# Shaping a minibinder against HspQ

We began with a 94-residue minibinder modelled against the bacterial heat shock protein HspQ, with a helix lying across the target's surface and a strand paired with one of the target's own.

The target sequence: MFAPGQLIQHLRFGYRGVIMDVDPTFQLTDEWYEQVARSRPPRDKPWYHVLVHDSDAITYVAERNLASDPSQEPIRHPVLSQFFDEFRDGRYCSSRSIN

The starting design: NNGIEVFFKNRKVELPDGSIFEITEEEVEAVVESALLLFKRLYPGVDLSDYSVDLDLENPRLRFDGEYYVPVKAALRNKRTGRIDASFLFEIVR

Computed backbone of the complex, before any changes:
């Protein structure tokens, strides 16, 4: 179980990133799942919106494909500051987290 | 489709073994529909009629298990400003 601001790495593709948001269950379309999610990750477990390190991309990733990133290194992403305003102790947070 | 314009930078990429990966119409529809859902989730007040989608098949990458996958980037272009307001990446493995 991961939370917003937490650093992660993708266990199959190897990239690093930061959790931007969490869905308790899969929220994309059945068609996407059938056509693209060929490994059939569980739909009834959390799926995460991830800001990908050294990319402008955002991905949608099943929990089983992620692990905590032990490096504690910052993430570079062009929209990072829209969601977080501080990097501290290996994770991102917002000083205005009330919303 | 649902009226949103889709612009392709490419529809094919060459894999390291020399074969050609070509995105299917079904995969395009799934990627575009999902990108729009993710975009609306990211910005709930957004008006999708202000946007078009740029699709880009990126260079194949090697997975840890030794198979190649093709990253497909769907970029949401704001028609008023010409800027990309979000990009989403989907990995297609066959």
């Amino acid at each position: 179980m991961f939370a917003p601001g937490q650093l992660i790495q993708h266990l199959r593709f190897g990239y690093r990133g930061v959790i931007m948001d969490v869905d308790p269950t899969f929220q994309l379309t059945d068609e996407w799942y059938e056509q693209v999610a060929r490994s059939r990750p569980p739909r009834d477990k959390p799926w995460y919106h991830v800001l990908v390190h050294d990319s402008d991309a955002i991905t949608y990733v099943a929990e089983r494909n992620l692990a905590s990133d032990p490096s504690q290194e910052p993430i570079r992403h062009p929209v990072l500051s829209q969601f977080f305003d501080e990097f501290r102790d290996g994770r991102y947070c917002s000083s205005r987290s009330i919303n | 489709n649902n009226g949103i314009e889709v612009f392709f930078k490419n529809r094919k990429v060459e894999l390291p073994d020399g074969s050609i990966f070509e995105i299917t119409e079904e995969e395009v529809e799934a990627v575009v529909e999902s990108a729009l859902l993710l975009f609306k989730r990211l910005y709930p007040g957004v008006d999708l009629s202000d946007y078009s989608v740029d699709l880009d098949l990126e260079n194949p990458r090697l997975r840890f298990d030794g198979e190649y996958y093709v990253p497909v980037k769907a970029a949401l272009r704001n028609k008023r400003t010409g800027r990309i307001d979000a990009s989403f990446l989907f990995e297609i493995v066959r």

Along the binder's first helix, A30 and S34 met target W32, L38 met target L28 and Y60, and L42 reached target M20 and F83. The binder's seventh strand, from S87 to E91, made backbone hydrogen bonds to target I58 and set F88 against that residue and F90 against target W32. The binder loop carrying F64 lay along target L11 to G14.

All structures and changes in binding here were computed, and none was checked by experiment. Each mutant was built on the current lead, initially the starting design, and compared with it; only an improvement was carried forward.

## 1. F88N

F88N sharply decreased predicted affinity. In the binder's seventh strand, phenylalanine had rested against target I58, whereas asparagine made a hydrogen bond to that residue's backbone. The likely lesson was that a small polar group, which pays a price for leaving water, could not replace a hydrophobic contact here.

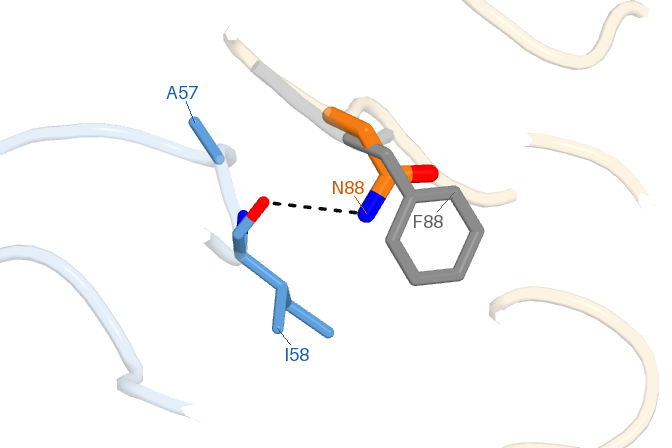
F88N beside target A57 and I58, with the old side chain in gray, the new one in orange and target residues in blue. These views use one predicted model apiece and draw its polar contacts as dashes; the discussion ignores those that don't recur across predictions.

## 2. F64Q and F88M

Together, F64Q and F88M were predicted to be harmless, but no better. In the binder loop, glutamine only grazed target L11, giving up the contact with G14 and the backbone hydrogen bond to R12. Methionine preserved the strand's contact with target I58, which binder L42 now reached too. Set beside the asparagine result, this suggested that position 88 needed hydrophobic character more than a ring.

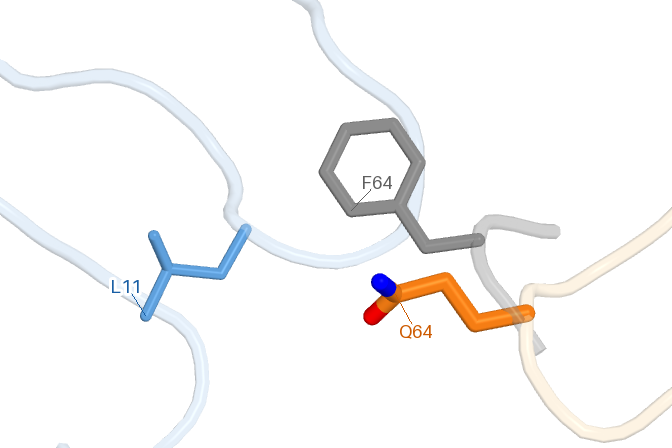
F64Q near target L11, with the old binder laid onto the new pose.

## 3. E27Q and F90R

The mutant carrying E27Q and F90R underperformed badly in silico. Binder helix position 27 only brushed target Q35, before and after. On the strand, arginine kept phenylalanine's contact with target W32 and added V36, while binder S34 gained a hydrogen bond to W32. Placing a charge among those nonpolar side chains may have outweighed the gains, although neither substitution was tested alone.

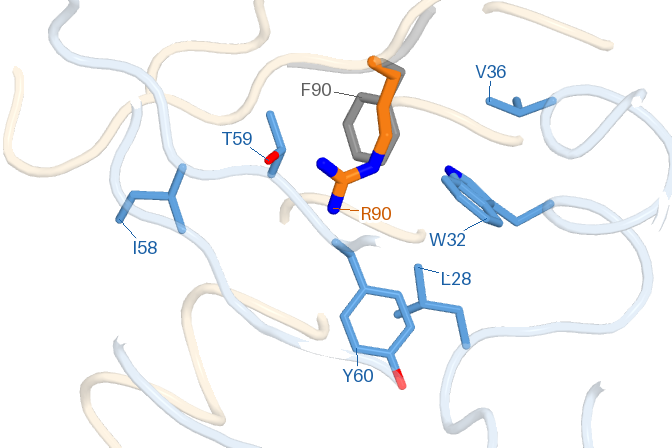
F90R with target L28, W32, V36, I58, T59 and Y60.

## 4. E26R and L38F

E26R with L38F was predicted to weaken binding. Yet both helix positions gained contacts: arginine formed salt bridges with target E31 and E34, and phenylalanine added target H49 to leucine's partners, L28 and Y60. Binder R41 also picked up a hydrogen bond to H49. The contacts did not explain the decline, and we could not assign it to either substitution.

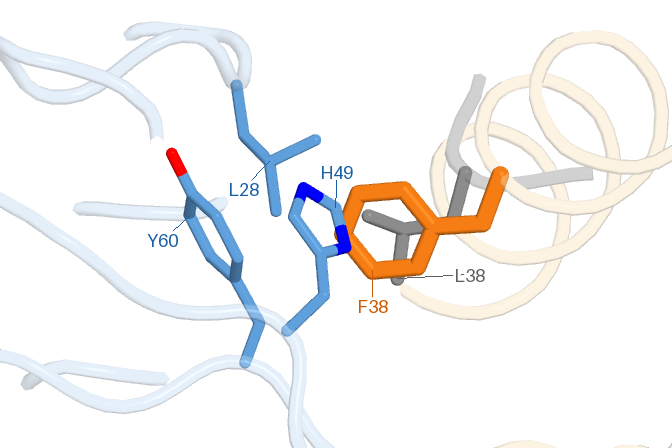
L38F among target L28, H49 and Y60.

## 5. A30K

A30K was expected to hurt. The small alanine on the binder helix had nestled against target E31, W32 and Q35, but lysine retained only E31. Farther away, binder V93 gained contacts with target Q35 and V36, while binder L42 lost target F83. Perhaps the long side chain fitted poorly and shifted the binder, despite having an acidic neighbour.

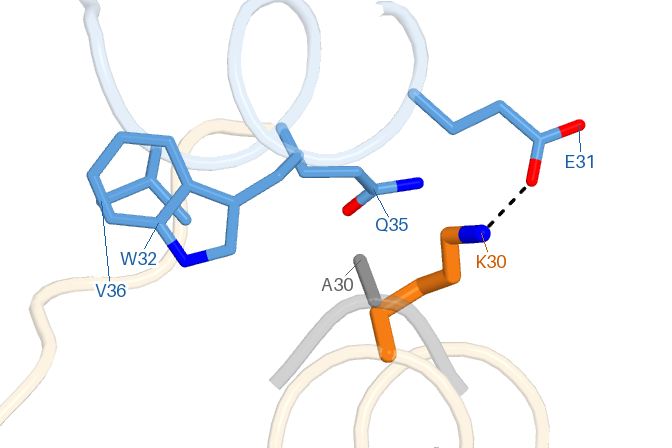
A30K beside target E31, W32, Q35 and V36.

## 6. L37I and R94P

Predicted affinity increased with L37I and R94P, and this mutant became the current lead. On the helix, leucine had merely skimmed target Q27, L28 and T29; isoleucine settled against L28. At the binder's tail, proline stayed as marginal to target R38 as arginine had been, but neighbouring V93 now leaned on R38. Binder R41 and L42 also gained contacts with target H49 and I58, respectively. Better helix packing and less positive charge near R38 were both plausible causes.

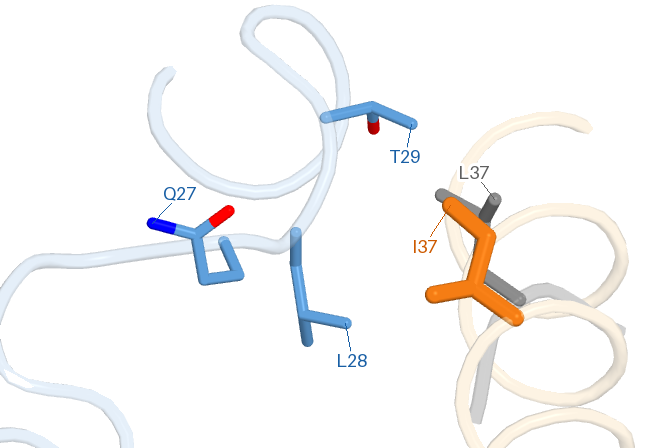
L37I next to target Q27, L28 and T29.

## 7. V93T

V93T left predicted affinity about where it was. Threonine resembles valine in shape but is more polar, and it reduced the tail's contact with target R38 to a light touch. That recently gained contact therefore seemed to contribute little, and V93 stayed.

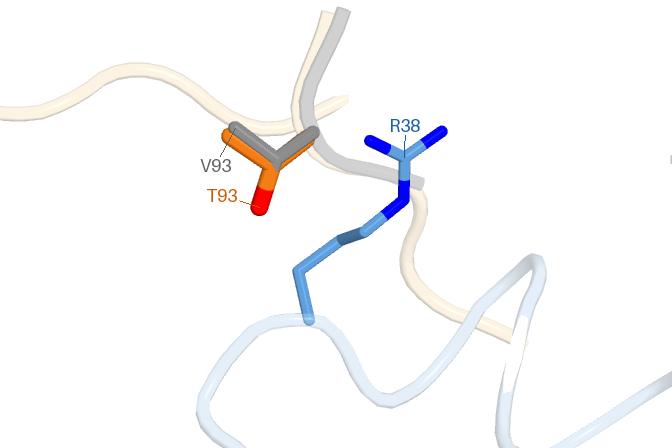
V93T near target R38.

## 8. L42M

L42M outperformed the current lead in silico and took its place. Methionine met the same target residues that leucine had reached from the helix: M20, I58 and F83. With no new partner to explain the gain, we could only infer that a longer, unbranched, flexible side chain fitted this hydrophobic patch more comfortably.

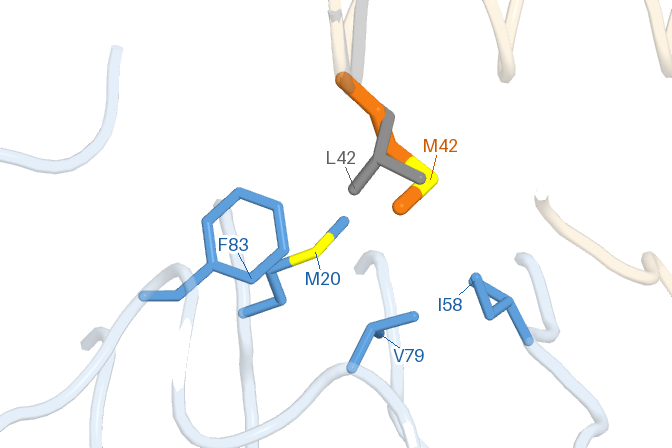
L42M among target M20, I58, V79 and F83.

## 9. M42D and F88Y

Combining M42D with F88Y was predicted to weaken binding greatly. Aspartate kept target M20 but lost I58 and F83, and although it made a hydrogen bond to target H49, it brought negative charge close to target D21. Tyrosine preserved the strand's contact with I58. Lost packing and repulsion made aspartate the likelier culprit, though a cost from tyrosine's hydroxyl could not be excluded.

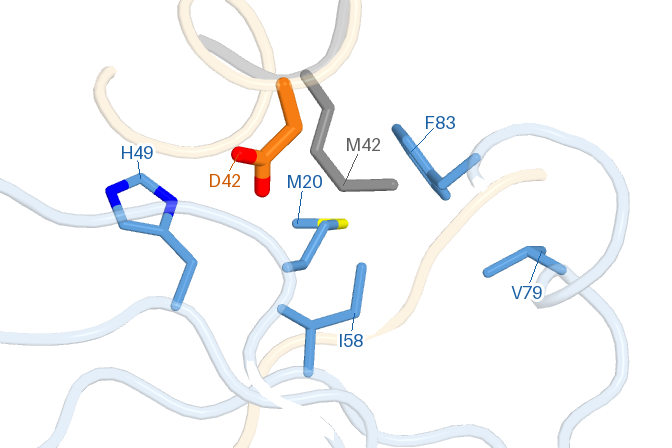
M42D with target M20, H49, I58, V79 and F83.

## 10. F64S

F64S was predicted to be harmless, without displacing the current lead. Phenylalanine had lain along target R12, F13 and G14. Serine gave up the latter two but kept the contact and backbone hydrogen bond with R12. As with glutamine earlier, this binder loop appeared to manage without its aromatic ring.

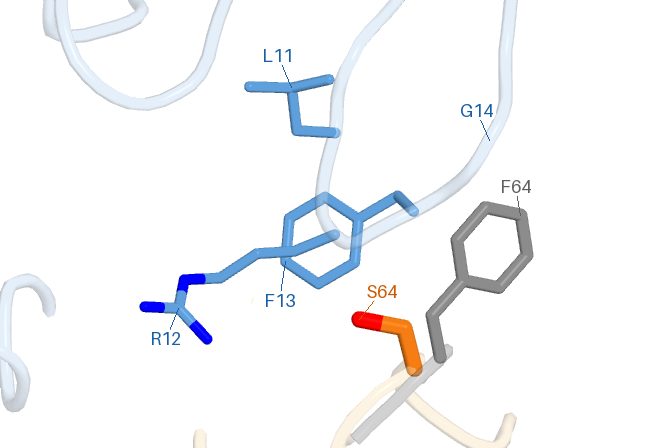
F64S alongside target L11, R12, F13 and G14.

## 11. A30V

With A30V, predicted binding hardly moved, so alanine remained. Valine touched target E31 and W32, just as alanine did in the current lead, and binder M42 additionally reached target V79. This helix position apparently had room for a slightly larger nonpolar group, even though the long, charged lysine had fared poorly.

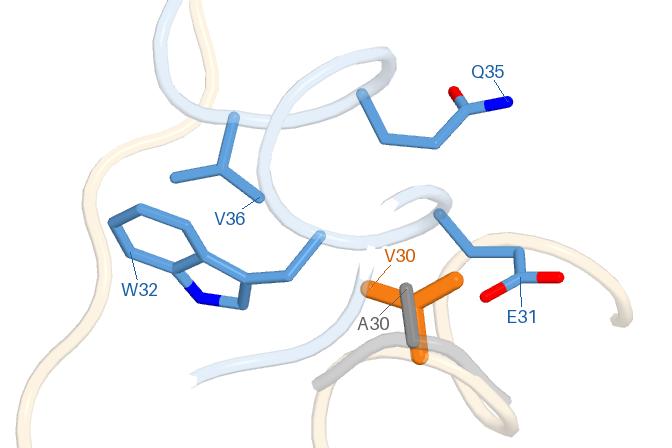
A30V beside target E31, W32, Q35 and V36.

## 12. S87G and F90I

S87G and F90I together underperformed severely in silico. The mutant could not be placed reliably on the target, so only the old contacts offered clues. Serine had made a hydrogen bond to target D56 and paired its backbone with I58, while phenylalanine had met target W32. Glycine may have loosened the strand, isoleucine may have been a poor substitute for the ring, or both.

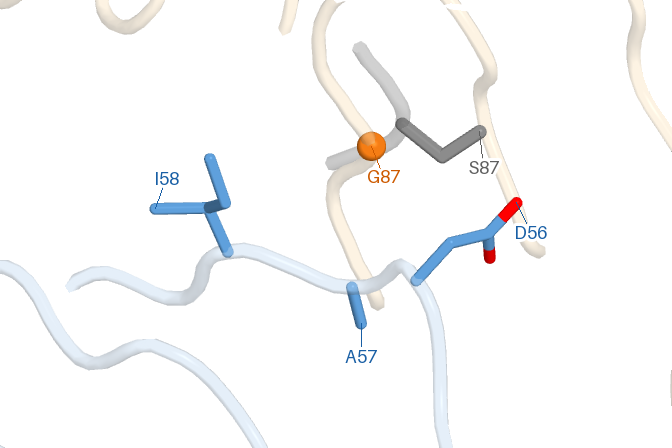
S87G with target D56, A57 and I58.

## 13. S34L and F64W

A large drop in predicted affinity followed S34L and F64W, again with no trustworthy model of the complex. The helix serine had sat against target L28 and W32, and the loop phenylalanine against target R12, F13 and G14. Both substitutions added bulk, so crowding was a reasonable guess, but we could not say at which site.

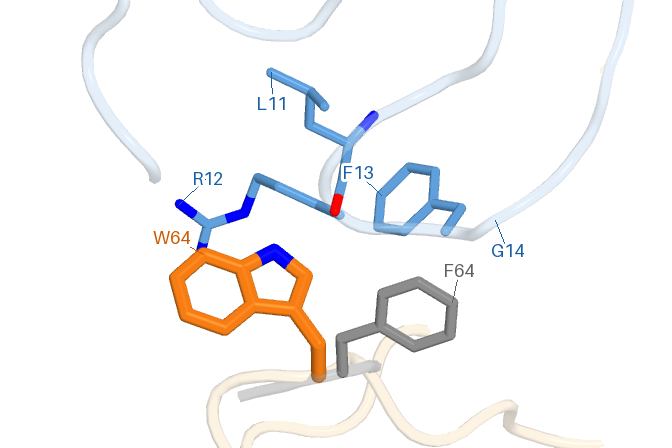
F64W with target H10, L11, R12, F13 and G14.

## 14. I37E and M42L

I37E plus M42L was expected to hurt substantially. Glutamate still touched target L28, but put a charge where isoleucine had offered a nonpolar surface. Leucine kept target M20 and I58 while losing F83. Along the same helix, binder A30 lost target W32 and binder S34 lost target L28. Undoing the earlier methionine gain probably cost something, and glutamate may have compounded it.

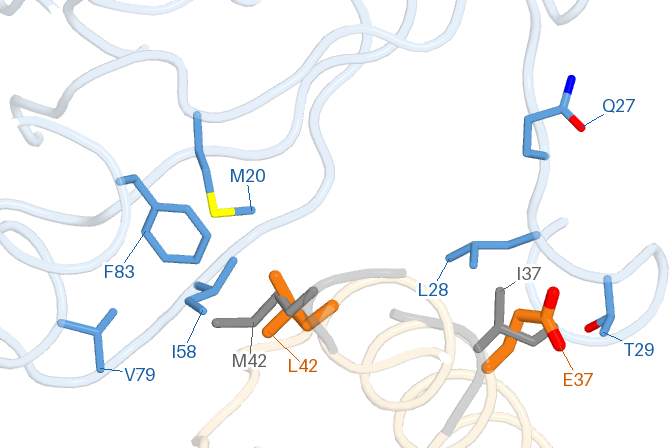
M42L and I37E with target M20, Q27, L28, T29, I58, V79 and F83.

## 15. E27S and F90Y

The E27S and F90Y mutant roughly matched the current lead in silico and was not kept. Serine turned a glancing helix contact with target Q35 into a hydrogen bond, and tyrosine maintained the strand's contact with target W32. Binder E67 lost a salt bridge to target R38. Compared with the mutants containing arginine or isoleucine at position 90, this hinted at a preference for aromatic rings, though each carried a second substitution.

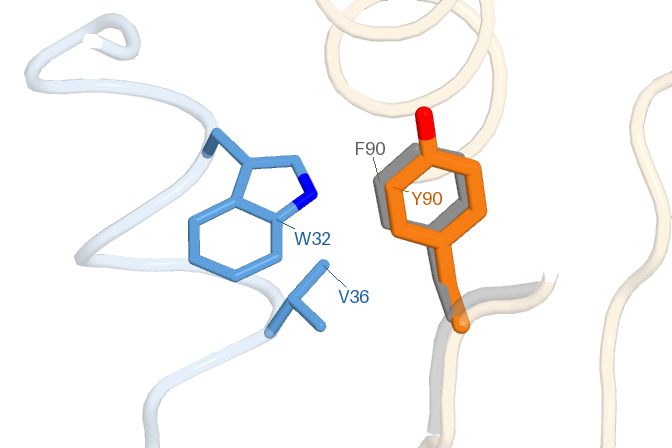
F90Y near target W32 and V36.

## 16. S34G and F64I

S34G with F64I was predicted to strengthen binding, and both entered the current lead. Glycine only grazed target L28 and W32, where serine had made firmer contact, and binder A30 also lost W32. Isoleucine kept the loop's backbone hydrogen bond to target R12 and its contacts with R12 and G14, but not F13. Meanwhile, binder L89 gained a backbone hydrogen bond to target T59. Smaller side chains may have let the binder settle differently, but neither substitution could be credited alone.

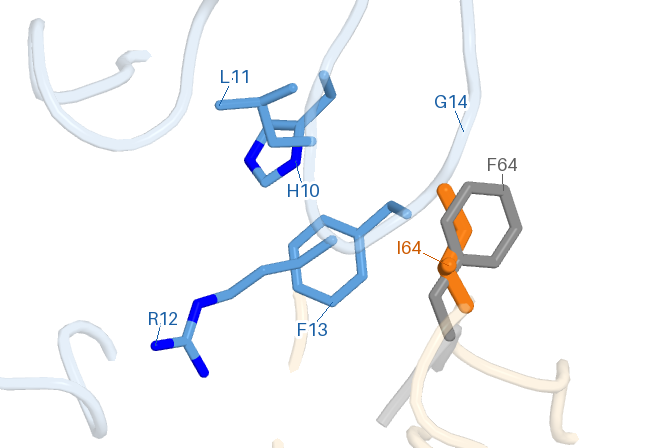
F64I alongside target H10, L11, R12, F13 and G14.

## 17. F21Y and E91N

F21Y and E91N made little difference to predicted affinity. Position 21, on the binder's third strand, had no lasting contact with the target in either form. On the seventh strand, asparagine lay against target F13 as glutamate had, suggesting that this contact did not need a negative charge.

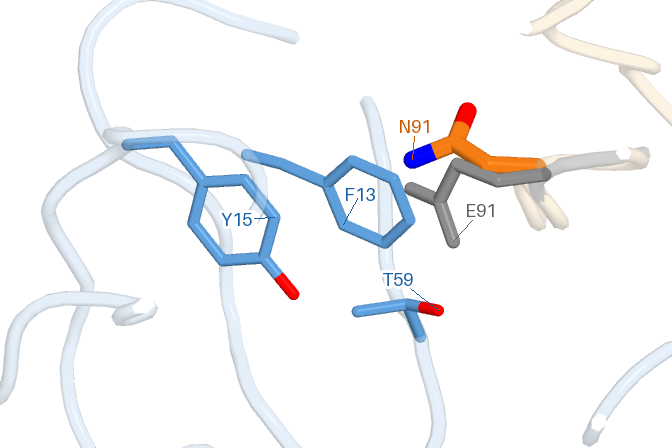
E91N with target F13, Y15 and T59.

## 18. L55I and N59E

L55I and N59E were expected neither to help nor to hurt. These positions, in the binder's fourth strand and a following loop, did not consistently engage the target before or after, which fitted the neutral result.

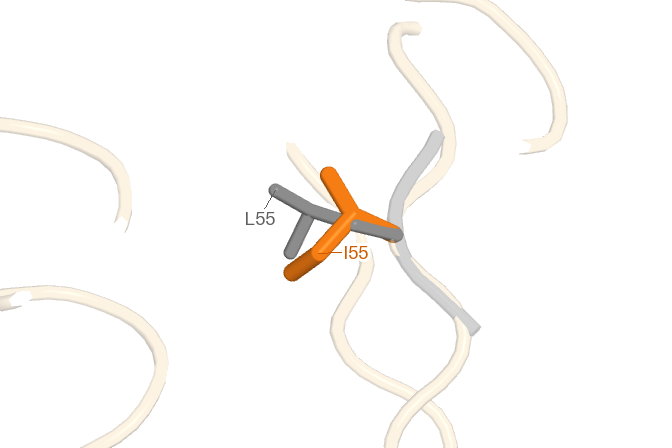
L55I, with no target residue near enough to be drawn.

## 19. R63E and E91N

Predicted binding was essentially unchanged by R63E and E91N, and neither was retained. On the binder's fifth strand, arginine had placed its positive charge near target R12; glutamate formed a salt bridge there instead. Both substituted positions still met target F13, and binder E27 gained a salt bridge to target R38. The improved charge pairing brought no evident benefit, perhaps because water competes well for such charges.

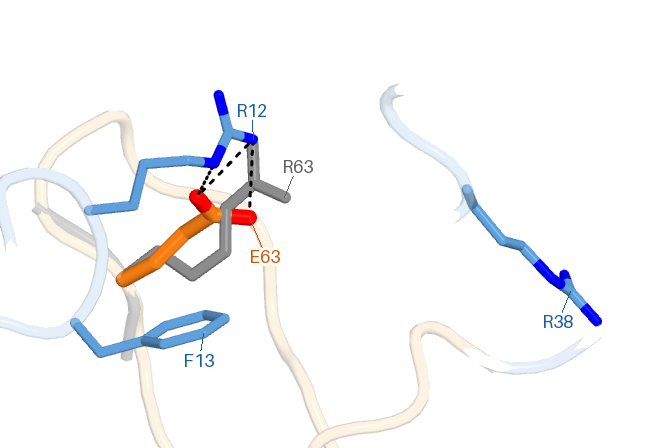
R63E with target R12, F13 and R38.

## The final design and what HspQ wants from a binder

The best design was mutant 16, which carried S34G, L37I, L42M, F64I and R94P. It far outperformed the starting design in silico, and its interface was predicted with confidence.

Its sequence: NNGIEVFFKNRKVELPDGSIFEITEEEVEAVVEGALILFKRMYPGVDLSDYSVDLDLENPRLRIDGEYYVPVKAALRNKRTGRIDASFLFEIVP

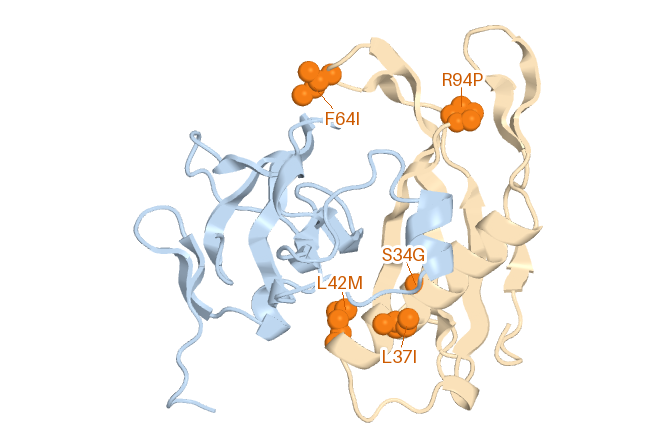
The whole final complex, with the target in pale blue, the binder in pale orange and side chains that differ from the start as orange spheres.

The predictions favored a binder that combined strand pairing with a well-fitted hydrophobic helix face. On the strand, binder S87 and L89 paired with the backbone of target I58. Position 88 did well with phenylalanine or methionine against I58, and position 90 appeared to prefer an aromatic ring against target W32. On the helix, the favored arrangement put I37 and L38 against target L28, with small residues at 30 and probably 34. Methionine at 42, facing target M20, I58 and F83, was the only gain traced to a single substitution.

Around this core, binder R41 formed salt bridges with target D21 and D23, binder K73 paired with target D56, and binder Y43 made a hydrogen bond to target Q82, though none of these positions was varied. Binder position 64 accepted several side chains, and mutants that added peripheral salt bridges showed no predicted gain.

The predictions argued against a small polar residue at 88 and a long charged one at 30. More tentatively, because the substitutions came in pairs, they also disfavored charge at 37, 42 or 90, glycine at 87, and added bulk at 34 and 64 together.